# Side-chain substitutions in an antibody Fv against a bacterial SWIM zinc finger protein

The target was a bacterial protein of the SWIM zinc finger family, or possibly a single domain of one. The site combined a strand surface, its neighbouring loops and a short helical stretch.

Target sequence: MDLMTFIGKSSEANIGKAIREFSFRPPRVEIVEERENLVKAYVSTSEGGNFAVMLSEDTASCGCRDNFQKGEICKHILVLVFHLIKERNP

Starting Fv: VH: QVQLQQSGPGLVKPSQTLSLTCGISGDTINTNNVYYNWLRQSPSRGLEWLGRTHPYDPEENDYAVSMKSRITINPDTSRNQFSLQLNSVTPEDTAVYYCARIPTPFPRDGSYIDDVWGRGTLVTVSS VL: QSVLTQPPSASGTPGQRVTISCSGSSSNIGKTNVNWYQQVPGKPPKLLIYYHNQRPSGVSDRFSGSKSGTSASLAISGLQSEDEADYYCEAWDNSIDSNVFGGGTKLTVL

In silico complex, binder last:
Amino acid sequence: MDLMTFIGKSSEANIGKAIREFSFRPPRVEIVEERENLVKAYVSTSEGGNFAVMLSEDTASCGCRDNFQKGEICKHILVLVFHLIKERNP
Amino acid sequence: QVQLQQSGPGLVKPSQTLSLTCGISGDTINTNNVYYNWLRQSPSRGLEWLGRTHPYDPEENDYAVSMKSRITINPDTSRNQFSLQLNSVTPEDTAVYYCARIPTPFPRDGSYIDDVWGRGTLVTVSS
Amino acid sequence: QSVLTQPPSASGTPGQRVTISCSGSSSNIGKTNVNWYQQVPGKPPKLLIYYHNQRPSGVSDRFSGSKSGTSASLAISGLQSEDEADYYCEAWDNSIDSNVFGGGTKLTVL
């Protein structure tokens, strides 16, 4: 799974939102399942809510308005992506 | 077992406000990964989504654009319920109204959390 | 007219396969998730398919969904008498910022 692909599909605005989540209080990421081509996690951000996020090969999904309804790569997906990149490149 | 109990009047006069309440039993309204919806159904318009609330994020309330000027949906966490207010009703608002808890499961997982619906409330708007 | 277009009726005999179409646009089915609901007469709707092709726990694998371009399809294999119901497709529409439903399809099992 190429995590950079999800960033490339994202808007500058949603990237900015995700980066801001790390600036004051780290977002909470609870990994539920992680395999070579699958990650499932719950993501909480400063606004509240605890959203189910999944990365699968070249697709990403989240239960929030921006992804589930609008089809965007939302800030919750990007938080998970950034979390995984940090874990894999300490 | 999660259940939704609807309450509210079955008859409302034109220009008045329709008020319905949906109580949740078997779980708390603060459950993650679900949205709390109001819908309605009539023979002429079929099934219509009216709006929803997200109990952790009130700025994530969504209303059908056609309803935005007249509708409010509020969670009430202290009473474990959520409500519908529809202002300035007309006979075109006559319908069966449903509340529903609809999950946002992980795709391709067949998530265990089921959708739960109230039984429906027939609301007639008439003089 | 519904934003999503479904045939008003469909029919089949027990054991057959039936498909129900749902036509939309690039502002809805073309970009967003498709859900399907089953409504047995006298009861509220029930989620049947979500994310265009996923089944909730407890839904028979005789039901399947698909999406191609701006259209979606619900297929019911091994048709049974209890499948007689109304079926609705649903999607978010980015142009009007609302969930939209199809007009519904009444399935009759002959």

Numbering runs sequentially along each chain, with no antibody scheme applied. All structures and outcomes here came from a structural model, so they are plausible predictions that no experiment has checked. Each mutant was built on, and compared with, the best design so far, called the baseline.

## Heavy I113Y

Heavy I113, in CDR-H3, had no steady contact with the target. With tyrosine there, the mutant scored far above the starting design and became the baseline.

The tyrosine made no steady contact either, but the pose shifted. Heavy N33 now packed against target A52, heavy Y35 met target F68, and heavy E60 gained a backbone hydrogen bond with target R65. Some contacts went, including heavy F106 with target V53. The effect was presumably indirect, perhaps through the shape of CDR-H3.

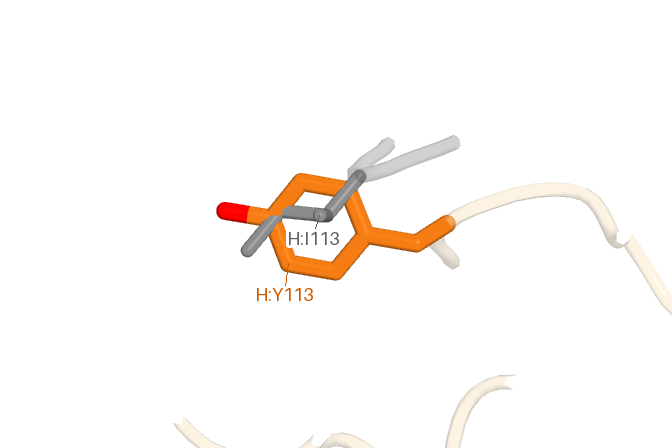
Heavy I113Y, with the old side chain gray and the new one orange; target residues are blue in these close-ups, but none is near enough to appear here. Here and below, any dashes link polar atoms that lie close in one sampled model; the text goes by what most predictions agree on, which may be fewer bonds.

## Heavy D57Y

In the baseline, heavy D57 of CDR-H2 formed a salt bridge with target R65. Replacing it with tyrosine lowered the predicted affinity, so the aspartate stayed.

The tyrosine hydrogen-bonded to the backbone of target G49, while heavy H54 lost its packing on target R65. A neutral ring cannot supply the countercharge for an arginine, and the new hydrogen bond was probably poor compensation.

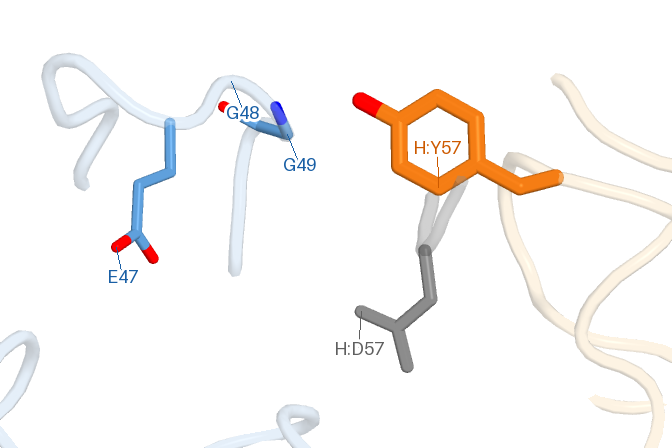
Heavy D57Y near target E47, G48 and G49, with the old binder laid onto the new pose.

## Heavy T104Y and light N99D

Heavy T104, in CDR-H3, rested against target G63 and F68, whereas light N99, in CDR-L3, had no steady target contact. The double mutant ranked higher, and both substitutions were carried forward.

Heavy Y104 lay across target A52, C62 and G63, and heavy F106 regained target V53. Light D99 stayed out of steady contact. Small target residues can leave room for a ring to lie flat, which made the tyrosine an attractive explanation, but this mutant could not separate the two substitutions.

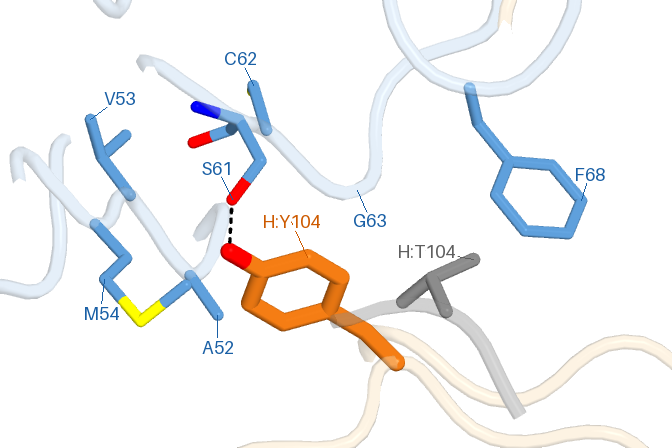
Heavy T104Y among target A52, C62, G63, F68 and their neighbours.

## Heavy R52H and light Y51R

Heavy R52, in CDR-H2, packed on target F68 and hydrogen-bonded to target Q69. Light Y51, in CDR-L2, leaned on target S61 and hydrogen-bonded to target N67 and the C62 backbone. Changing both gave a mutant expected to be a much weaker binder, and it was dropped.

Heavy H52 touched only target R65. Light R51 kept the tyrosine's hydrogen bonds but traded target S61 for F68. The pose moved, and heavy Y35 lost its hold on target G63 and F68. Histidine may have lacked the arginine's reach, though either substitution could have caused the loss.

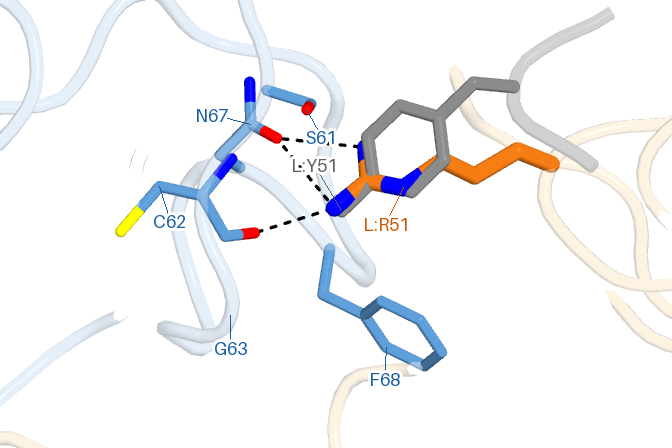
Light Y51R beside target S61, C62, G63, N67 and F68.

## Heavy R108E

Heavy R108, in CDR-H3, made a salt bridge with target E30 and packed against target Y42. The charge reversal scored above the baseline and took its place.

The glutamate found different partners, forming a salt bridge with target K40 and packing on both K40 and M54. Next door, heavy P107 regained target S61. Pairing with the lysine apparently outweighed both the lost salt bridge and an unfavourable approach to target E33. On a surface carrying both charges, an existing ion pair need not be the best available.

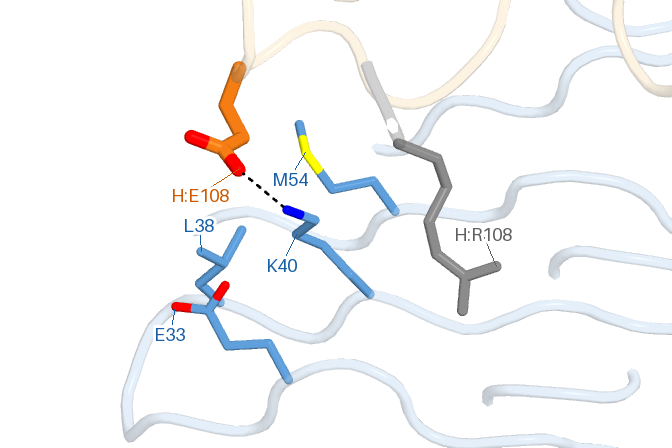
Heavy R108E near target E33, L38, K40 and M54, with the old binder laid onto the new pose.

## Heavy Y104T

In the updated baseline, heavy Y104 packed against target F68. Restoring the original threonine produced a lower-ranking mutant, and the tyrosine was retained.

Threonine touched target G63 and F68, but heavy E108 lost target M54 and light W92 lost target K70. Because light D99 was present in both designs, this comparison showed that the tyrosine helped in its own right. Its larger surface may have steadied the surrounding interface.

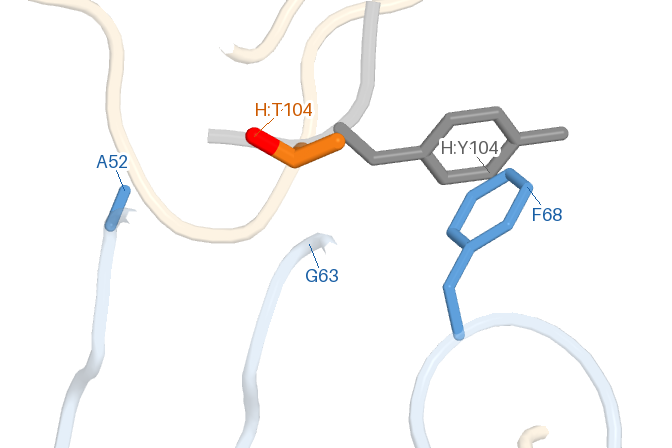
Heavy Y104T next to target A52, G63 and F68.

## Light W92Y

Light W92, in CDR-L3, lay against target Q69 and K70. Predicted affinity was far lower with tyrosine, so the baseline stood.

The tyrosine touched the same target residues, but nearby light N94 lost its hydrogen bond to the target K70 backbone. The broader indole probably covered these long side chains better and helped position the loop. Even an aromatic-for-aromatic substitution was costly here.

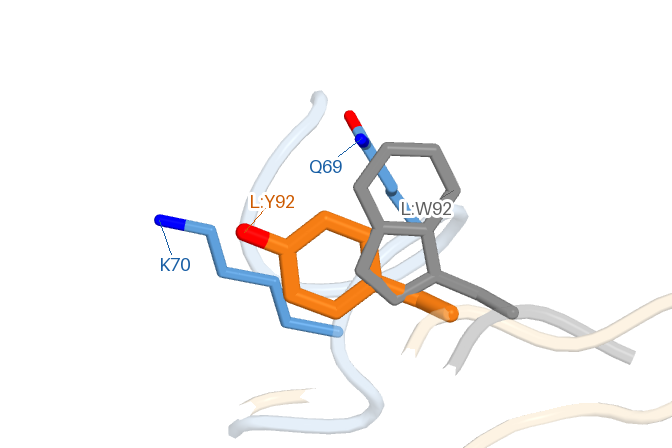
Light W92Y against target Q69 and K70.

## Light N94S

Light N94, also in CDR-L3, packed on target K70 and hydrogen-bonded to its backbone. The serine mutant ranked far lower and was set aside.

The model could not place this mutant with confidence, so its contacts offered no explanation. Serine may simply have been too short to reach the backbone as the asparagine did.

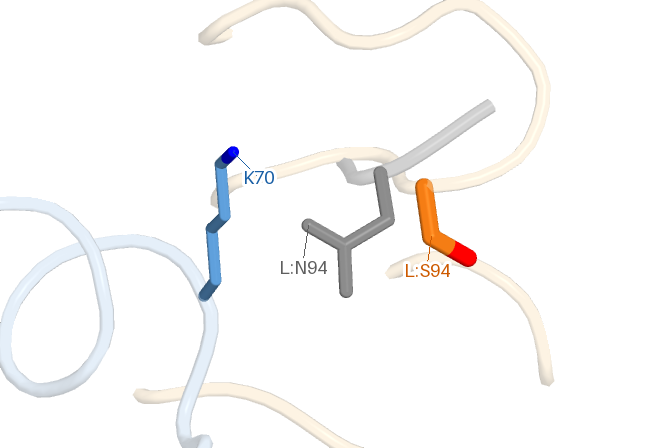
Light N94S and target K70.

## Heavy Y35W and heavy P107I

Heavy Y35, in CDR-H1, hydrogen-bonded to the target G63 backbone and packed on G63 and F68. Heavy P107, in CDR-H3, sat against target M54 and S61. Together, the substitutions scored far below the baseline, and neither was kept.

The tryptophan preserved the hydrogen bond and packed on target R65 and F68. The isoleucine touched target A52 instead of the proline's partners, and heavy E108 lost its packing on target K40 and M54. Removing the proline may have reshaped CDR-H3, but the bulkier tryptophan could also have been responsible.

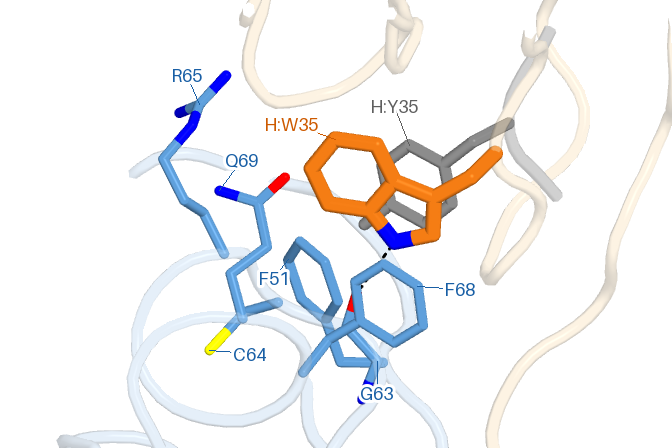
Heavy Y35W surrounded by target F51, G63, C64, R65, F68 and Q69.

## Heavy P107T

This time heavy P107, with its contacts to target M54 and S61, was changed alone. The mutant was expected to be a weaker binder and was not adopted.

Threonine only grazed target Y42. Heavy P105 picked up target A52, S61 and C62, while heavy F106 lost target A41 and V53. Since proline restricts the backbone, this rearrangement suggested that heavy P107 held the loop in shape as well as providing a nonpolar contact.

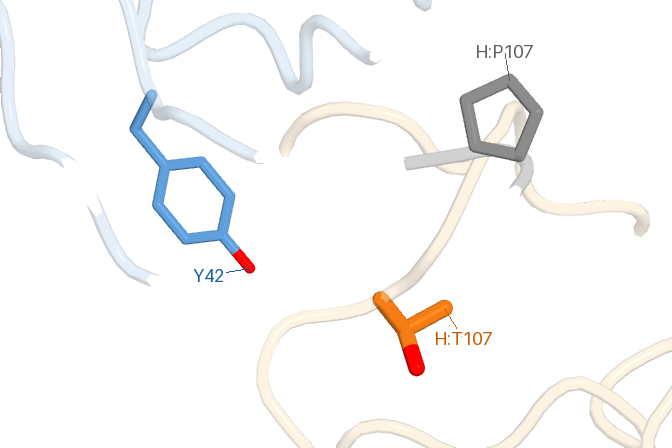
Heavy P107T near target Y42, with the old binder laid onto the new pose.

## Heavy Y104S

Serine was tried in place of heavy Y104, the ring packed against target F68. Predicted affinity fell a long way, and the baseline was unchanged.

The serine scarcely reached target A52 and G63. Elsewhere, heavy N33, R52 and H54 lost their packing on target A52, F68 and R65, respectively. The order of tyrosine, then threonine, then serine was consistent with a space that needed filling.

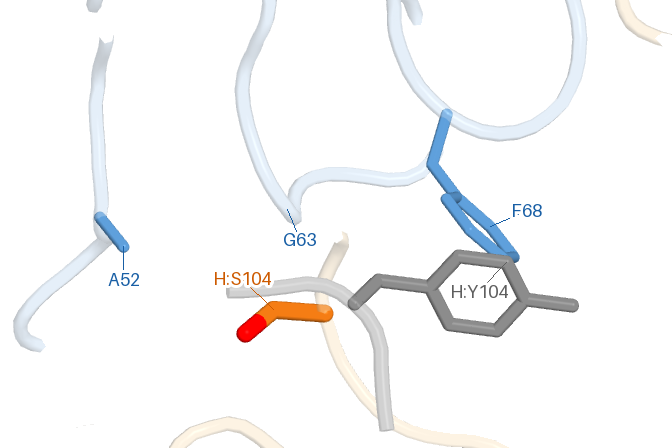
Heavy Y104S beside target A52, G63 and F68.

## Heavy H54N

Heavy H54, in CDR-H2, packed against target R65. With asparagine in its place, the mutant ranked far lower and was discarded.

Asparagine made no steady target contact, and little else changed. An imidazole ring offers an arginine a flat face to pack against, which the smaller amide probably could not match.

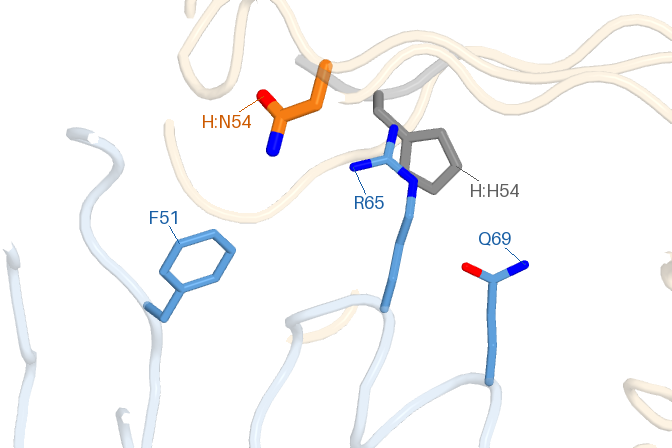
Heavy H54N near target F51, R65 and Q69.

## Light Y51R

Light Y51, which in this baseline packed on target S61, was now changed to arginine without a second substitution. The mutant scored far below the baseline, so the tyrosine remained.

Arginine kept the packing and added a hydrogen bond to target S61. However, heavy P107 lost target M54 and S61, and heavy F106 lost target A41. The long, charged side chain may have disturbed the seating of CDR-H3. It could therefore have accounted for the earlier loss alongside heavy R52H, leaving the histidine's own effect unknown.

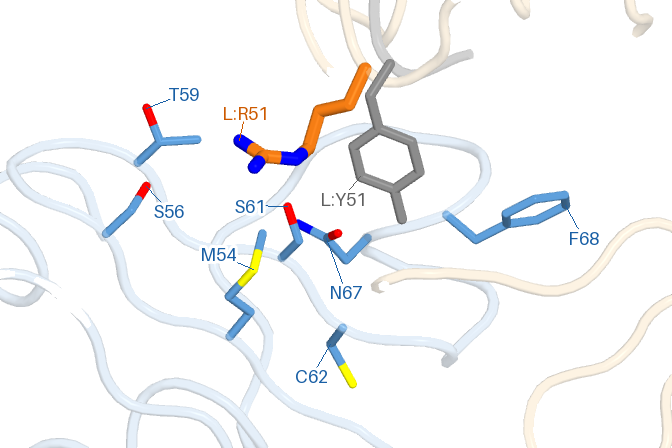
Light Y51R among target M54, S61, C62, N67, F68 and nearby residues.

## Heavy R52Y and light T32L

Heavy R52 packed on target F68 and hydrogen-bonded to target Q69, while light T32, in CDR-L1, touched target K70. This pair of substitutions was expected to give a much weaker binder and went no further.

No reliable pose emerged. Both original residues faced the target's helical stretch, so disruption there was plausible, but neither substitution could be singled out.

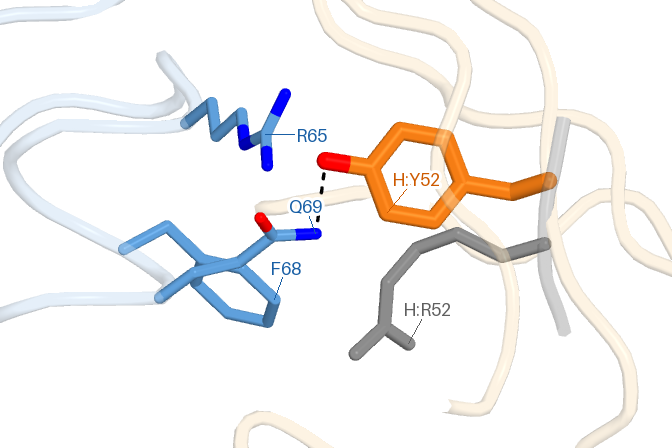
Heavy R52Y with target R65, F68 and Q69.

## Heavy E60Q and heavy Y104I

Heavy E60, in CDR-H2, had a backbone hydrogen bond with target R65, and heavy Y104 packed on target F68. The double mutant ranked far lower, and both original residues stayed.

Glutamine also hydrogen-bonded to target R65, and isoleucine packed on target G63 and F68. Heavy P107 lost target S61, and heavy E108 lost its packing on target K40. A branched side chain may have been a poor replacement for the flat ring, but removing a negative charge near the arginine could also have mattered.

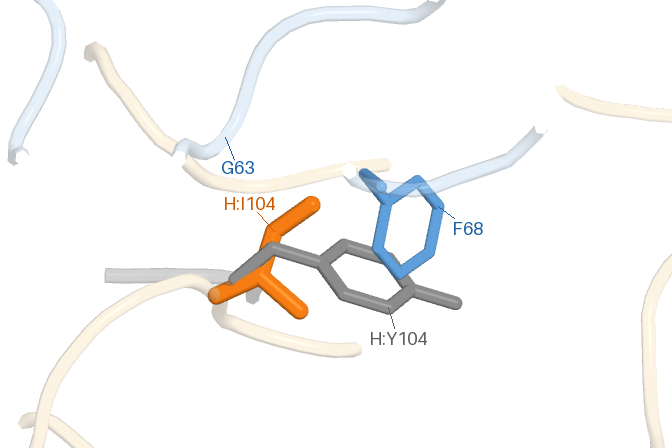
Heavy Y104I against target G63 and F68.

## The resulting design and what the target wants

The best design carried heavy T104Y, R108E and I113Y together with light N99D. It scored far above the starting Fv, and its interface was predicted with confidence.

Final Fv: VH: QVQLQQSGPGLVKPSQTLSLTCGISGDTINTNNVYYNWLRQSPSRGLEWLGRTHPYDPEENDYAVSMKSRITINPDTSRNQFSLQLNSVTPEDTAVYYCARIPYPFPEDGSYYDDVWGRGTLVTVSS VL: QSVLTQPPSASGTPGQRVTISCSGSSSNIGKTNVNWYQQVPGKPPKLLIYYHNQRPSGVSDRFSGSKSGTSASLAISGLQSEDEADYYCEAWDNSIDSDVFGGGTKLTVL

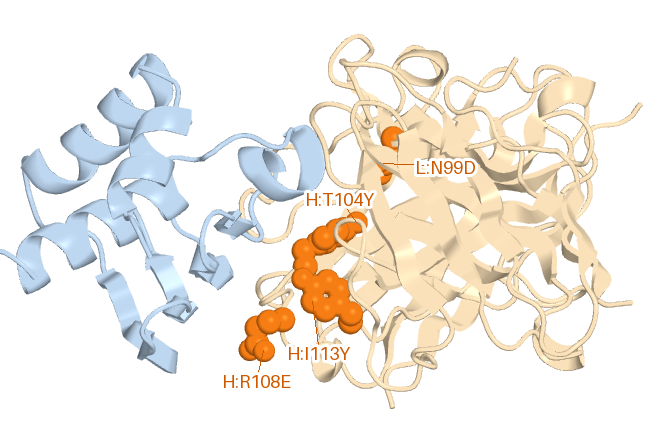
The whole final complex, with the target pale blue, the binder pale orange and the side chains that differ from the start as orange spheres.

On the target's strands, the predictions favored a CDR-H3 with rigid proline at heavy 107 against target M54 and S61, and glutamate at heavy 108 paired with target K40. Heavy F106 spread across this surface but was never varied. Tyrosine was preferred at heavy 104, near target F68, and at heavy 113, away from direct contact.

Around the helical stretch, the model favored an acid at heavy 57 and histidine at heavy 54 for target R65. Target Q69 and K70 were best met by tryptophan at light 92, with asparagine at light 94 reaching the K70 backbone. Heavy Y35, R52 and E60 and light T32 also made contacts here, but they were changed only in pairs, so their individual needs remained open, as did the value of light D99.

The predictions argued against shrinking heavy 54, heavy 104, light 92 or light 94, replacing the CDR-H3 proline at heavy 107, or putting arginine at light 51. A new hydrogen bond did not make up for losing the salt bridge to target R65 or for unseating CDR-H3.